Minibinder design against a Bacillales group-specific protein

The target was a group-specific protein from Bacillales.

Target sequence: MLSSNKNGCDDNCPPRPLTENEQSLTFSNCVPVSGTSSTTGNIVFTADPEIDVTMIGSFESTNGVGFNALIVFNSRPSMNLNVPPVDSATFIFNDIREIALFSLVGGQEYTGIFKYKVSFTFEA

Starting binder sequence: SYLLGKYRVIPKLEKTKDGTLETITLQSLNPKRKPPVLTNEMKPTKKGLEFTTKFFDSKGKELIKEVSKSPDPKAKAPFQLESISEN

This is the structural model for those sequences.
């Protein structure tokens, strides 16, 4: 019996151990984003389906042109985040495949900041 | 360059026609893992700056890519490696 946990009460669902070759990585960034198209996505993030990333992120619009962030998942429907001019949107998701940005006004340049932290496990 | 656990962090600067390319590479100290673990790049372009972060598997396959652009040639992107855990 573990000192803080009683044996036999809630031991039915122990945490899954990492395999011996698994490592975890967390990194963050704060990057400027910009684009002009309302119909051609500006792909700012992609992840291969073999890894399951968890992201805490935000988009901030820094000019008078807002944008949409389309978040595409591996196994569930896409989600659209609207970022109005000089405003922001925050999110926490796992299972992300791709994030693409679209200007709210075609032909006009949006500018913004994409701030995020990602975590995932991988084989070393 | 400096060490971070079982990894080496390698900064590089390279002059190009559009300015100075800045790259940070995270390299495994395991000599059998030749591809980098991660690269972070700030590339000057004619229209400003382009920032790219990539993560690779042990075979060199790109598993994560983040790309951003700024028309401001003085933009900054403070990349941070927050943690790498070991088993």
């Amino acid at each position: 019996m573990l000192s803080s946990n009683k044996n036999g009460c809630d031991d039915n669902c122990p945490p899954r151990p990492l395999t011996e070759n698994e490592q975890s990585l967390t990194f963050s960034n704060c990057v400027p984003v910009s684009g002009t198209s309302s119909t051609t996505g500006n792909i700012v993030f992609t992840a291969d389906p073999e890894i399951d990333v968890t992201m805490i992120g935000s988009f901030e619009s820094t000019n008078g042109v807002g944008f949409n962030a389309l978040i595409v998942f591996n196994s569930r429907p896409s989600m659209n985040l609207n970022v109005p001019p000089v405003d922001s949107a925050t999110f926490i998701f796992n299972d992300i495949r791709e994030i693409a940005l679209f200007s709210l006004v075609g032909g006009q340049e949006y500018t913004g900041i994409f701030k995020y932290k990602v975590s995932f496990t991988f084989e070393a | 360059s400096y060490l971070l656990g079982k990894y080496r962090v390698i900064p590089k600067l390279e002059k190009t026609k559009d300015g100075t390319l800045e790259t940070i590479t995270l390299q495994s100290l395991n000599p059998k893992r030749k591809p980098p673990v991660l690269t972070n790049e700030m590339k000057p372009t004619k229209k400003g700056l382009e920032f790219t972060t990539k993560f690779f598997d042990s075979k060199g396959k790109e598993l994560i890519k983040e790309v951003s652009k700024s028309p401001d040639p003085k933009a900054k992107a403070p990349f941070q490696l927050e943690s790498i855990s070991e088993n």

All structures and binding changes described here were computed predictions, not experimental observations.

Round 1. Taken alone, the p.Glu82Leu swap was predicted to make the binder hold the target much less tightly than the starting design did. Binder Glu82 had paired backbones with target Thr26, hydrogen-bonded to Ser28 and lain against Phe27 and Lys117. Leucine has no polar tip, but the variant could not be placed reliably, so the cause stayed unclear. The starting design remained the running best.

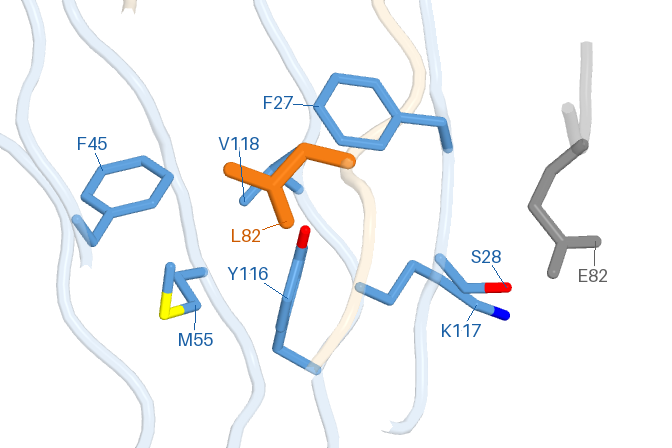
p.Glu82Leu overlaid on the earlier pose, with the old side chain gray, the new one orange and target residues, including Ser28 and Lys117, blue. The close-ups each come from a single predicted structure, whose polar contacts are dashed; the description keeps to bonds found in a majority of the models.

Round 2. Following p.Ile84Ser, the binder was expected to bind less tightly. Both the old and new side chains touched target Leu25, but small, polar serine probably covered that hydrophobic residue less well. The swap was dropped.

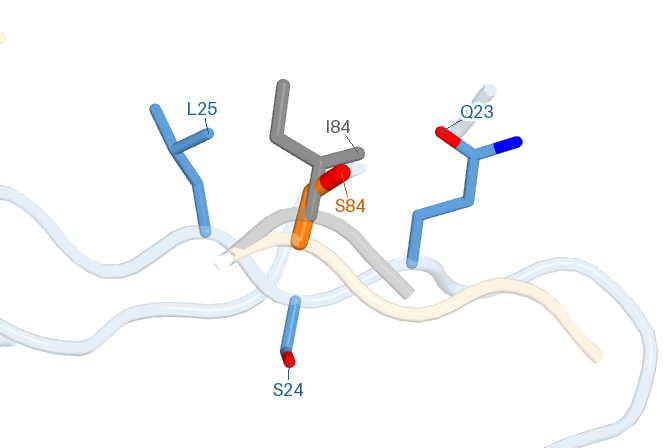
p.Ile84Ser beside target Gln23, Ser24 and Leu25.

Round 3. Once p.Leu81Gln was introduced, binding was expected to fall sharply relative to the running best. Binder Leu81 had rested on target Leu25, whereas glutamine only grazed target Ser28, and binder Glu82 lost its hydrogen bond to that serine. Losing nonpolar cover over Leu25 was a plausible cause, and leucine stayed.

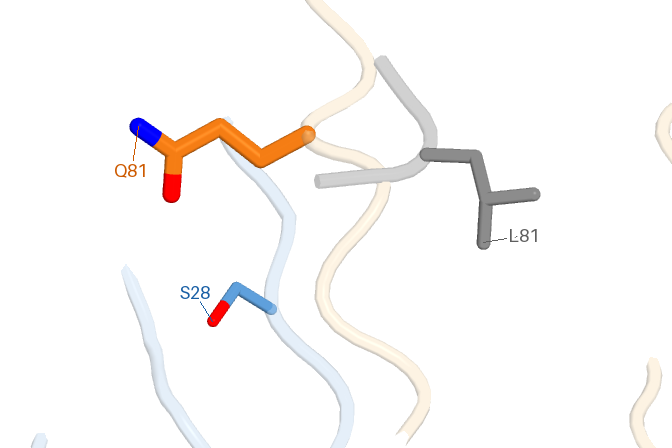
p.Leu81Gln near target Ser28, with the old binder overlaid on the new pose.

Round 4. Taken together, p.Tyr7Gln and p.Ser68Trp gave much weaker predicted binding and were discarded. Binder Tyr7 had hydrogen-bonded to target Gln23, while binder Ser68 had touched target Val31 and bonded to the Pro32 backbone. Tryptophan may have been too bulky there, but no dependable complex emerged, and the two effects could not be separated.

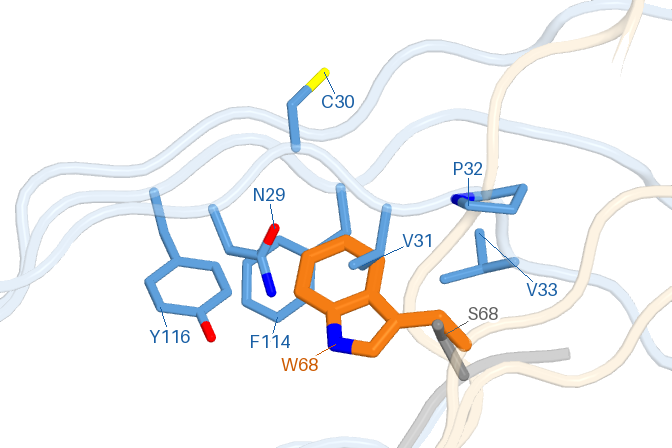
p.Ser68Trp overlaid on the earlier pose near target Val31, Pro32 and Phe114.

Round 5. Following p.Glu82Met, the binder was predicted to bind far less tightly. Methionine keeps glutamate's length but lacks its charge and is a poor hydrogen-bond partner for target Ser28. The variant's placement was too uncertain to show whether either difference mattered, and glutamate was retained.

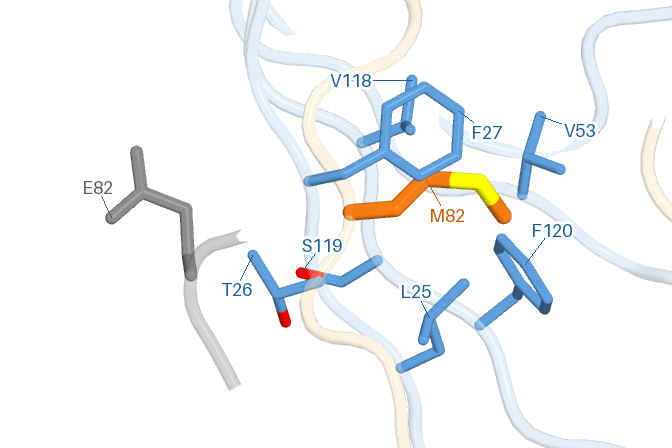
p.Glu82Met overlaid on the earlier pose near target Leu25, Thr26 and Phe27.

Round 6. With p.Leu38Asn in place, binding was expected to decrease steeply. Binder Leu38 had lain against target Phe27, and a polar amide presumably suited that aromatic surface poorly, although no trustworthy structure was available to check. The swap was set aside.

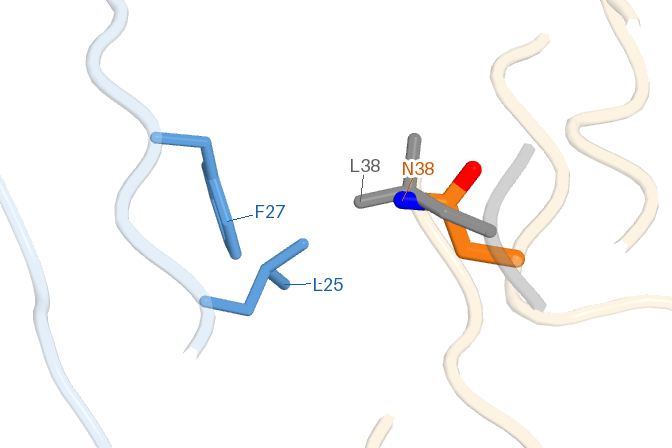
p.Leu38Asn overlaid on the earlier pose near target Leu25 and Phe27.

Round 7. As a pair, p.Leu63Phe and p.Glu66Asp were predicted to weaken binding greatly, and neither was kept. Binder Leu63 had contacted target Asp48 and Ile51, and binder Glu66 had hydrogen-bonded to target Asn29 and Tyr116. Aspartate, one carbon shorter, may have fallen short of those partners, but the complex was unresolved and phenylalanine could also have been responsible.

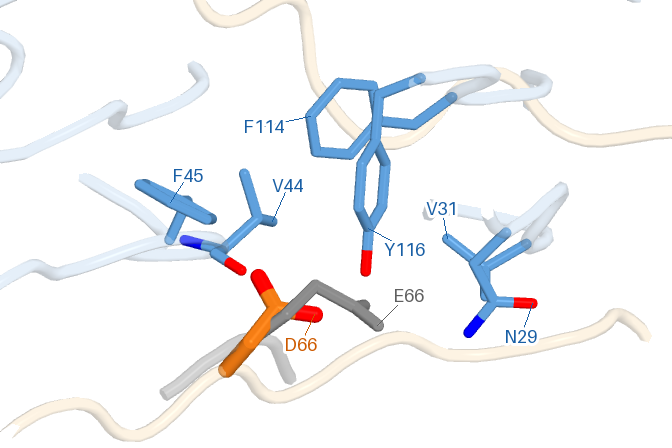
p.Glu66Asp overlaid on the earlier pose near target Asn29, Phe45 and Tyr116.

Round 8. After p.Phe55Leu and p.Ser68Phe, the binder was expected to bind much less tightly. Binder Phe55 had nestled among target Leu25, Phe120 and Phe122. Leucine may have underfilled that patch, or the new ring at binder position 68 may have crowded target Val31; no reliable model distinguished the two. Both were dropped.

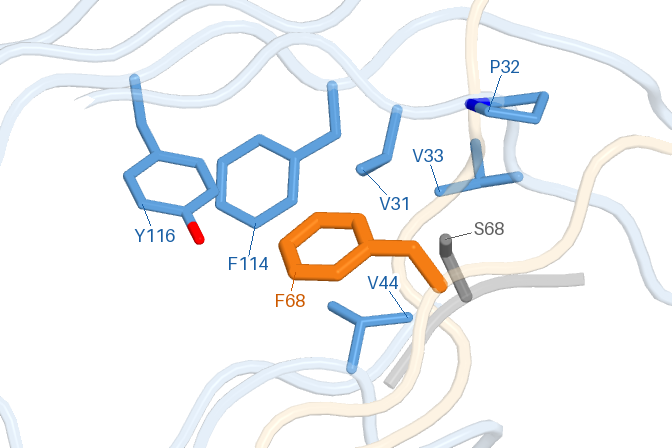
p.Ser68Phe overlaid on the earlier pose near target Val31, Val33 and Phe114.

Round 9. Once p.Lys69Ser and p.Pro78Lys were made, binding was expected to increase relative to the running best. Binder Lys69 had bonded through its backbone to target Ser34. Serine paired backbones with target Pro32, Val33 and Ser34 and added a side-chain bond to Ser34. Binder Pro78 had simply leaned on target Cys30, whereas lysine, which has the backbone NH that proline lacks, formed a backbone hydrogen bond with it. Fuller strand pairing at either site could explain the gain, and both swaps were carried forward.

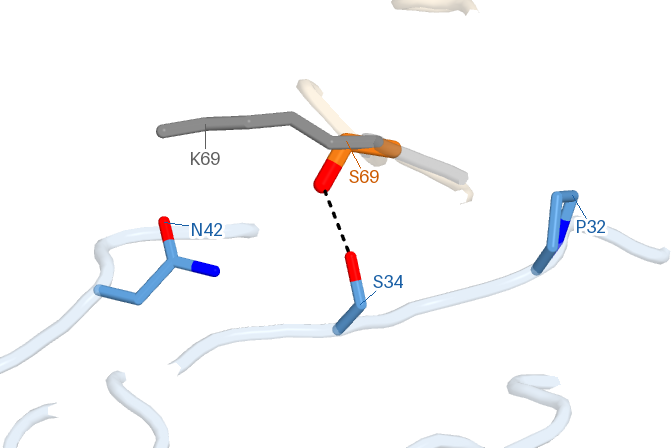
p.Lys69Ser beside target Pro32, Ser34 and Asn42.

Round 10. Taken together, p.Ser58Asn and p.Ser83Val left predicted binding about as tight as in the running best. Binder Ser58 had bonded to the backbone of target Ala124, which asparagine only brushed. Binder Ser83 had paired with target Thr26, while valine just skimmed Ser24 and Leu25. New contacts elsewhere, including binder Tyr7 with target Gln23, may have compensated. Neither swap was adopted.

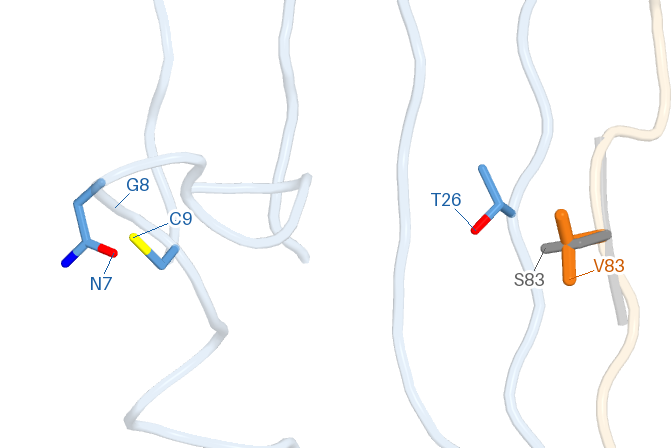
p.Ser83Val with target Asn7, Gly8, Cys9 and Thr26.

Round 11. Following p.Ser70Gly and p.Asn87Tyr, the binder was predicted to bind about as tightly as the running best. Glycine gave up most of binder Ser70's contact with target Pro32. Tyrosine traded binder Asn87's hydrogen bonds to the backbone of target Thr19 and Glu20 for packing along Leu18 to Glu20. The changes may have been minor or offsetting, and the running best stood.

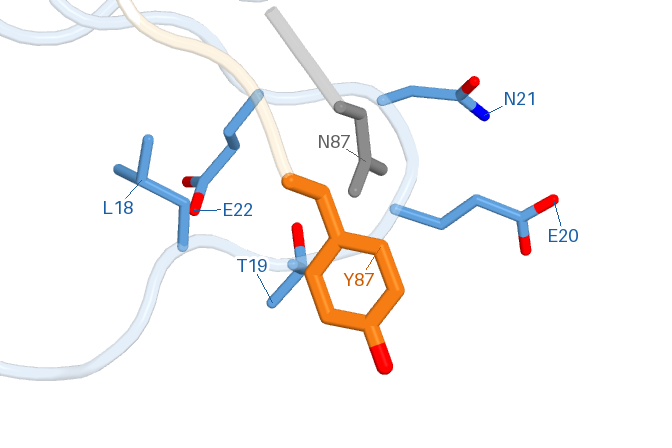
p.Asn87Tyr beside target Leu18, Thr19 and Glu20.

Round 12. With p.Leu38Lys and p.Ser68Phe, binding was expected to drop far below that of the running best. Binder Leu38 had no consistent target contact at this stage, but lysine may have brought charge near target Phe27. Phenylalanine also removed the hydroxyl that bonded to target Pro32. With no credible complex, neither could be singled out, and both were rejected.

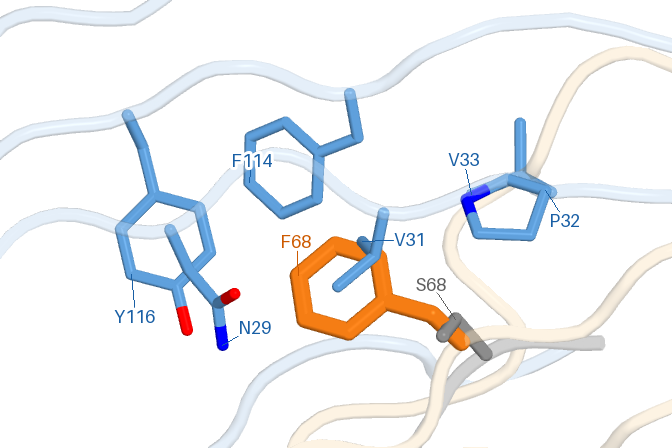
p.Ser68Phe overlaid on the earlier pose near target Val31, Pro32 and Tyr116.

Round 13. Taken alone, the p.Ser68Leu variant was predicted to bind less tightly than the running best. Leucine reached beyond target Val31 to Val33, Val44 and Phe114, but forfeited serine's bond to the Pro32 backbone. Binder Thr53 also lost its bond to target Asn29. The added hydrophobic contact apparently did not repay the disturbed polar ones, and serine stayed.

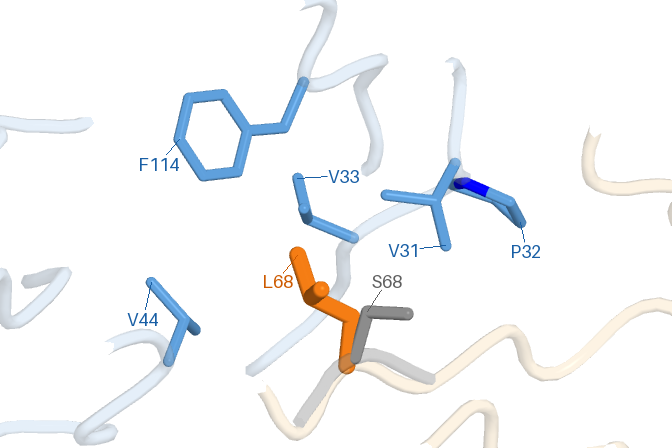
p.Ser68Leu among target Val31, Val33, Val44 and Phe114.

Round 14. Following p.Leu81Glu and p.Asn87Val, the binder was expected to bind much more weakly. Binder Leu81 had covered target Leu25, an unlikely partner for a carboxylate, and valine's side chain could not reproduce binder Asn87's bonds to target Thr19 and Glu20. Either might have contributed, as no clear binding arrangement emerged. The pair was discarded.

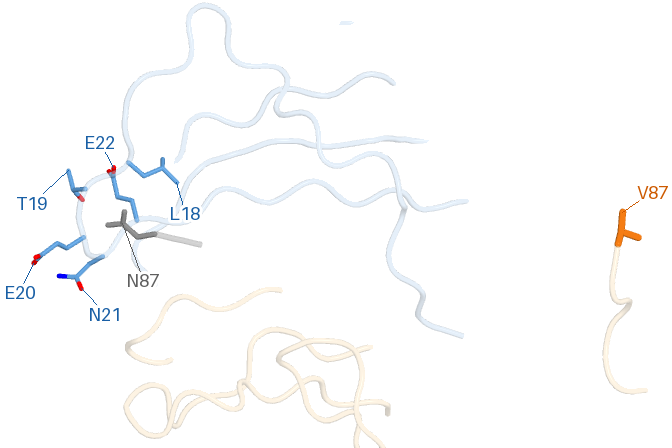
p.Asn87Val overlaid on the earlier pose near target Leu18, Thr19 and Glu20.

Round 15. Once p.Pro71Leu and p.Leu81Trp were introduced, predicted binding decreased sharply. At binder position 71, leucine kept proline's contact with target Glu109 but lost Thr111. Tryptophan met target Phe27 instead of Leu25, and binder Ser69 lost its backbone pairing with target Ser34. The large ring may have disturbed the fit, though its effect was not isolated. Neither swap was kept.

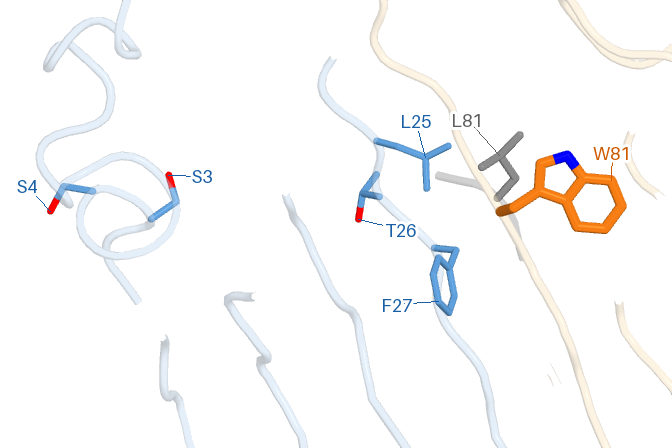
p.Leu81Trp beside target Leu25, Thr26 and Phe27.

Round 16. Taken alone on the current running best, p.Glu82Leu left predicted binding about level. Leucine lost the hydrogen bond to target Ser28 but preserved backbone pairing with Thr26 and contact with Phe27 and Lys117. The same swap had been very costly in round 1, so the pairing gained in round 9 may have made the interface more tolerant. It was not carried forward.

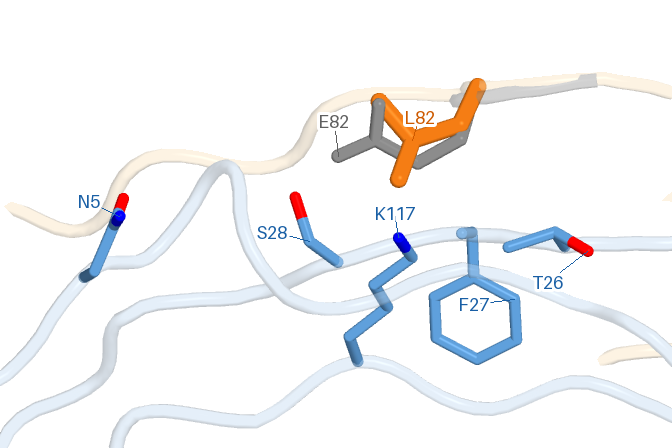
p.Glu82Leu beside target Thr26, Phe27, Ser28 and Lys117.

Round 17. After p.Phe55Tyr and p.Phe79Asp, the binder was predicted to bind far less tightly. Tyrosine added a hydroxyl where binder Phe55 had met target Leu25, Phe120 and Phe122, and aspartate replaced a ring that had lain on target Phe27 and Asn29. Polarity in either largely hydrophobic contact could have hurt, but the variant could not be positioned with confidence. Both phenylalanines stayed.

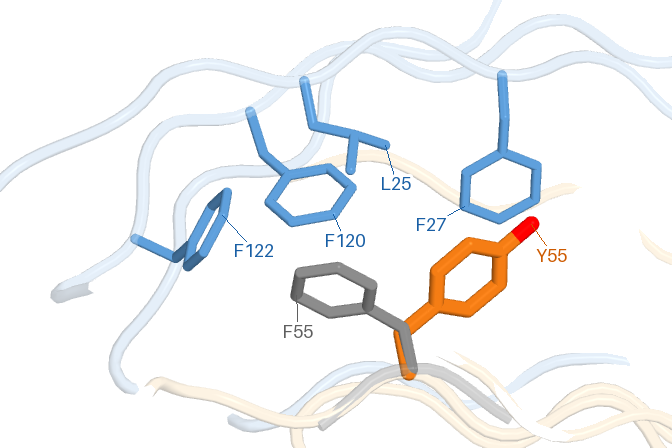
p.Phe55Tyr overlaid on the earlier pose near target Leu25, Phe120 and Phe122.

Round 18. With p.Leu63Lys in place, binding was expected to increase relative to the running best. Binder Leu63 had touched target Asp48 and Ile51. Lysine kept the backbone bond to Asp48 and formed salt bridges with both Asp48 and Glu50, while binder Lys61 lost its own bridge to Asp48. A positive charge here seemed to suit the target's acidic loop, and the swap was carried forward.

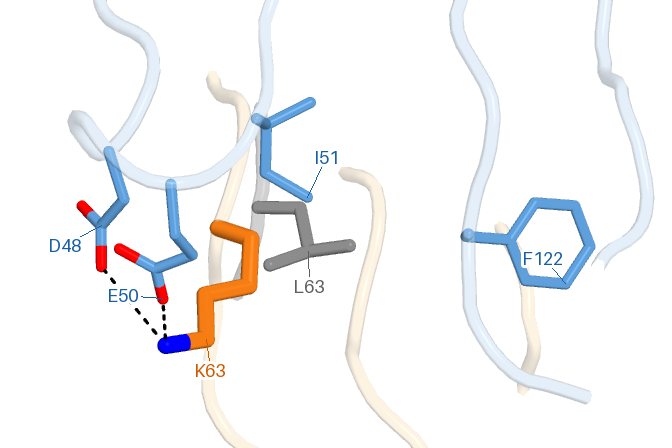
p.Leu63Lys beside target Asp48, Glu50 and Ile51.

Round 19. Taken together, p.Pro36Leu and p.Gln80Ile were predicted to tighten binding. Binder Pro36 had made no lasting contact, whereas leucine reached target Phe122. Isoleucine, which favors strands, kept binder Gln80's backbone pairing with target Ser28, and binder Lys47 gained a salt bridge to target Glu109. Extra hydrophobic cover or a steadier strand might have helped, and both swaps were kept.

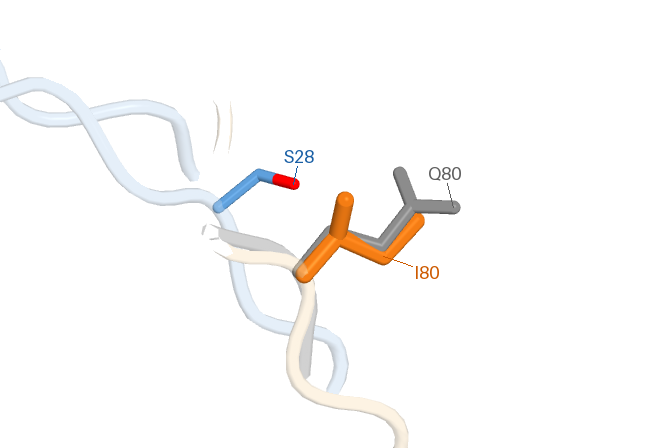
p.Gln80Ile beside target Ser28.

The round 19 design was the overall best, with predicted binding far stronger than at the start. It carried p.Pro36Leu, p.Leu63Lys, p.Lys69Ser, p.Pro78Lys and p.Gln80Ile.

Final binder sequence: SYLLGKYRVIPKLEKTKDGTLETITLQSLNPKRKPLVLTNEMKPTKKGLEFTTKFFDSKGKEKIKEVSSSPDPKAKAKFILESISEN

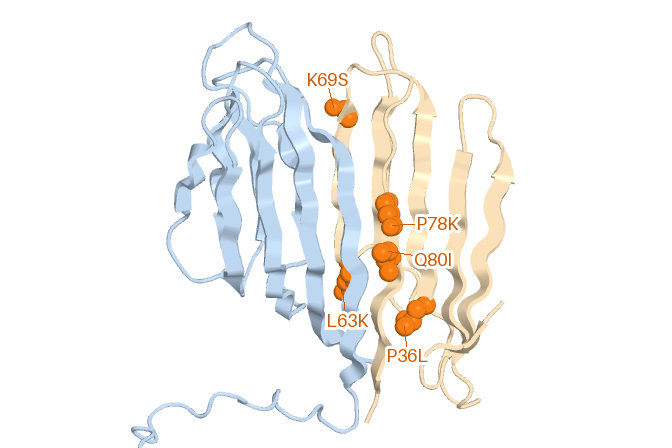
The final complex, with the target pale blue, the binder pale orange and side chains that differ from the start as orange spheres.

Overall, the predictions favored a binder that paired backbones with the target along Ser24 to Ser34 and Val44 to Asp48. Binder Ser69 and Lys78, introduced together, extended that pairing. They also favored hydrophobic cover over target Leu25, Phe27, Phe120 and Phe122, supplied by binder Leu38, Phe55, Ile64, Phe79 and Leu81 and joined by Leu36, which was tested only alongside Ile80. Isoleucine was preferred to serine at binder position 84. On the polar side, the favored design set binder Lys63 against target Asp48 and Glu50 and kept binder Glu66 within reach of target Asn29 and Tyr116. The predictions argued against polar or charged replacements at binder positions 38 and 81, and against bulky side chains in place of binder Ser68, even when they touched more of the target.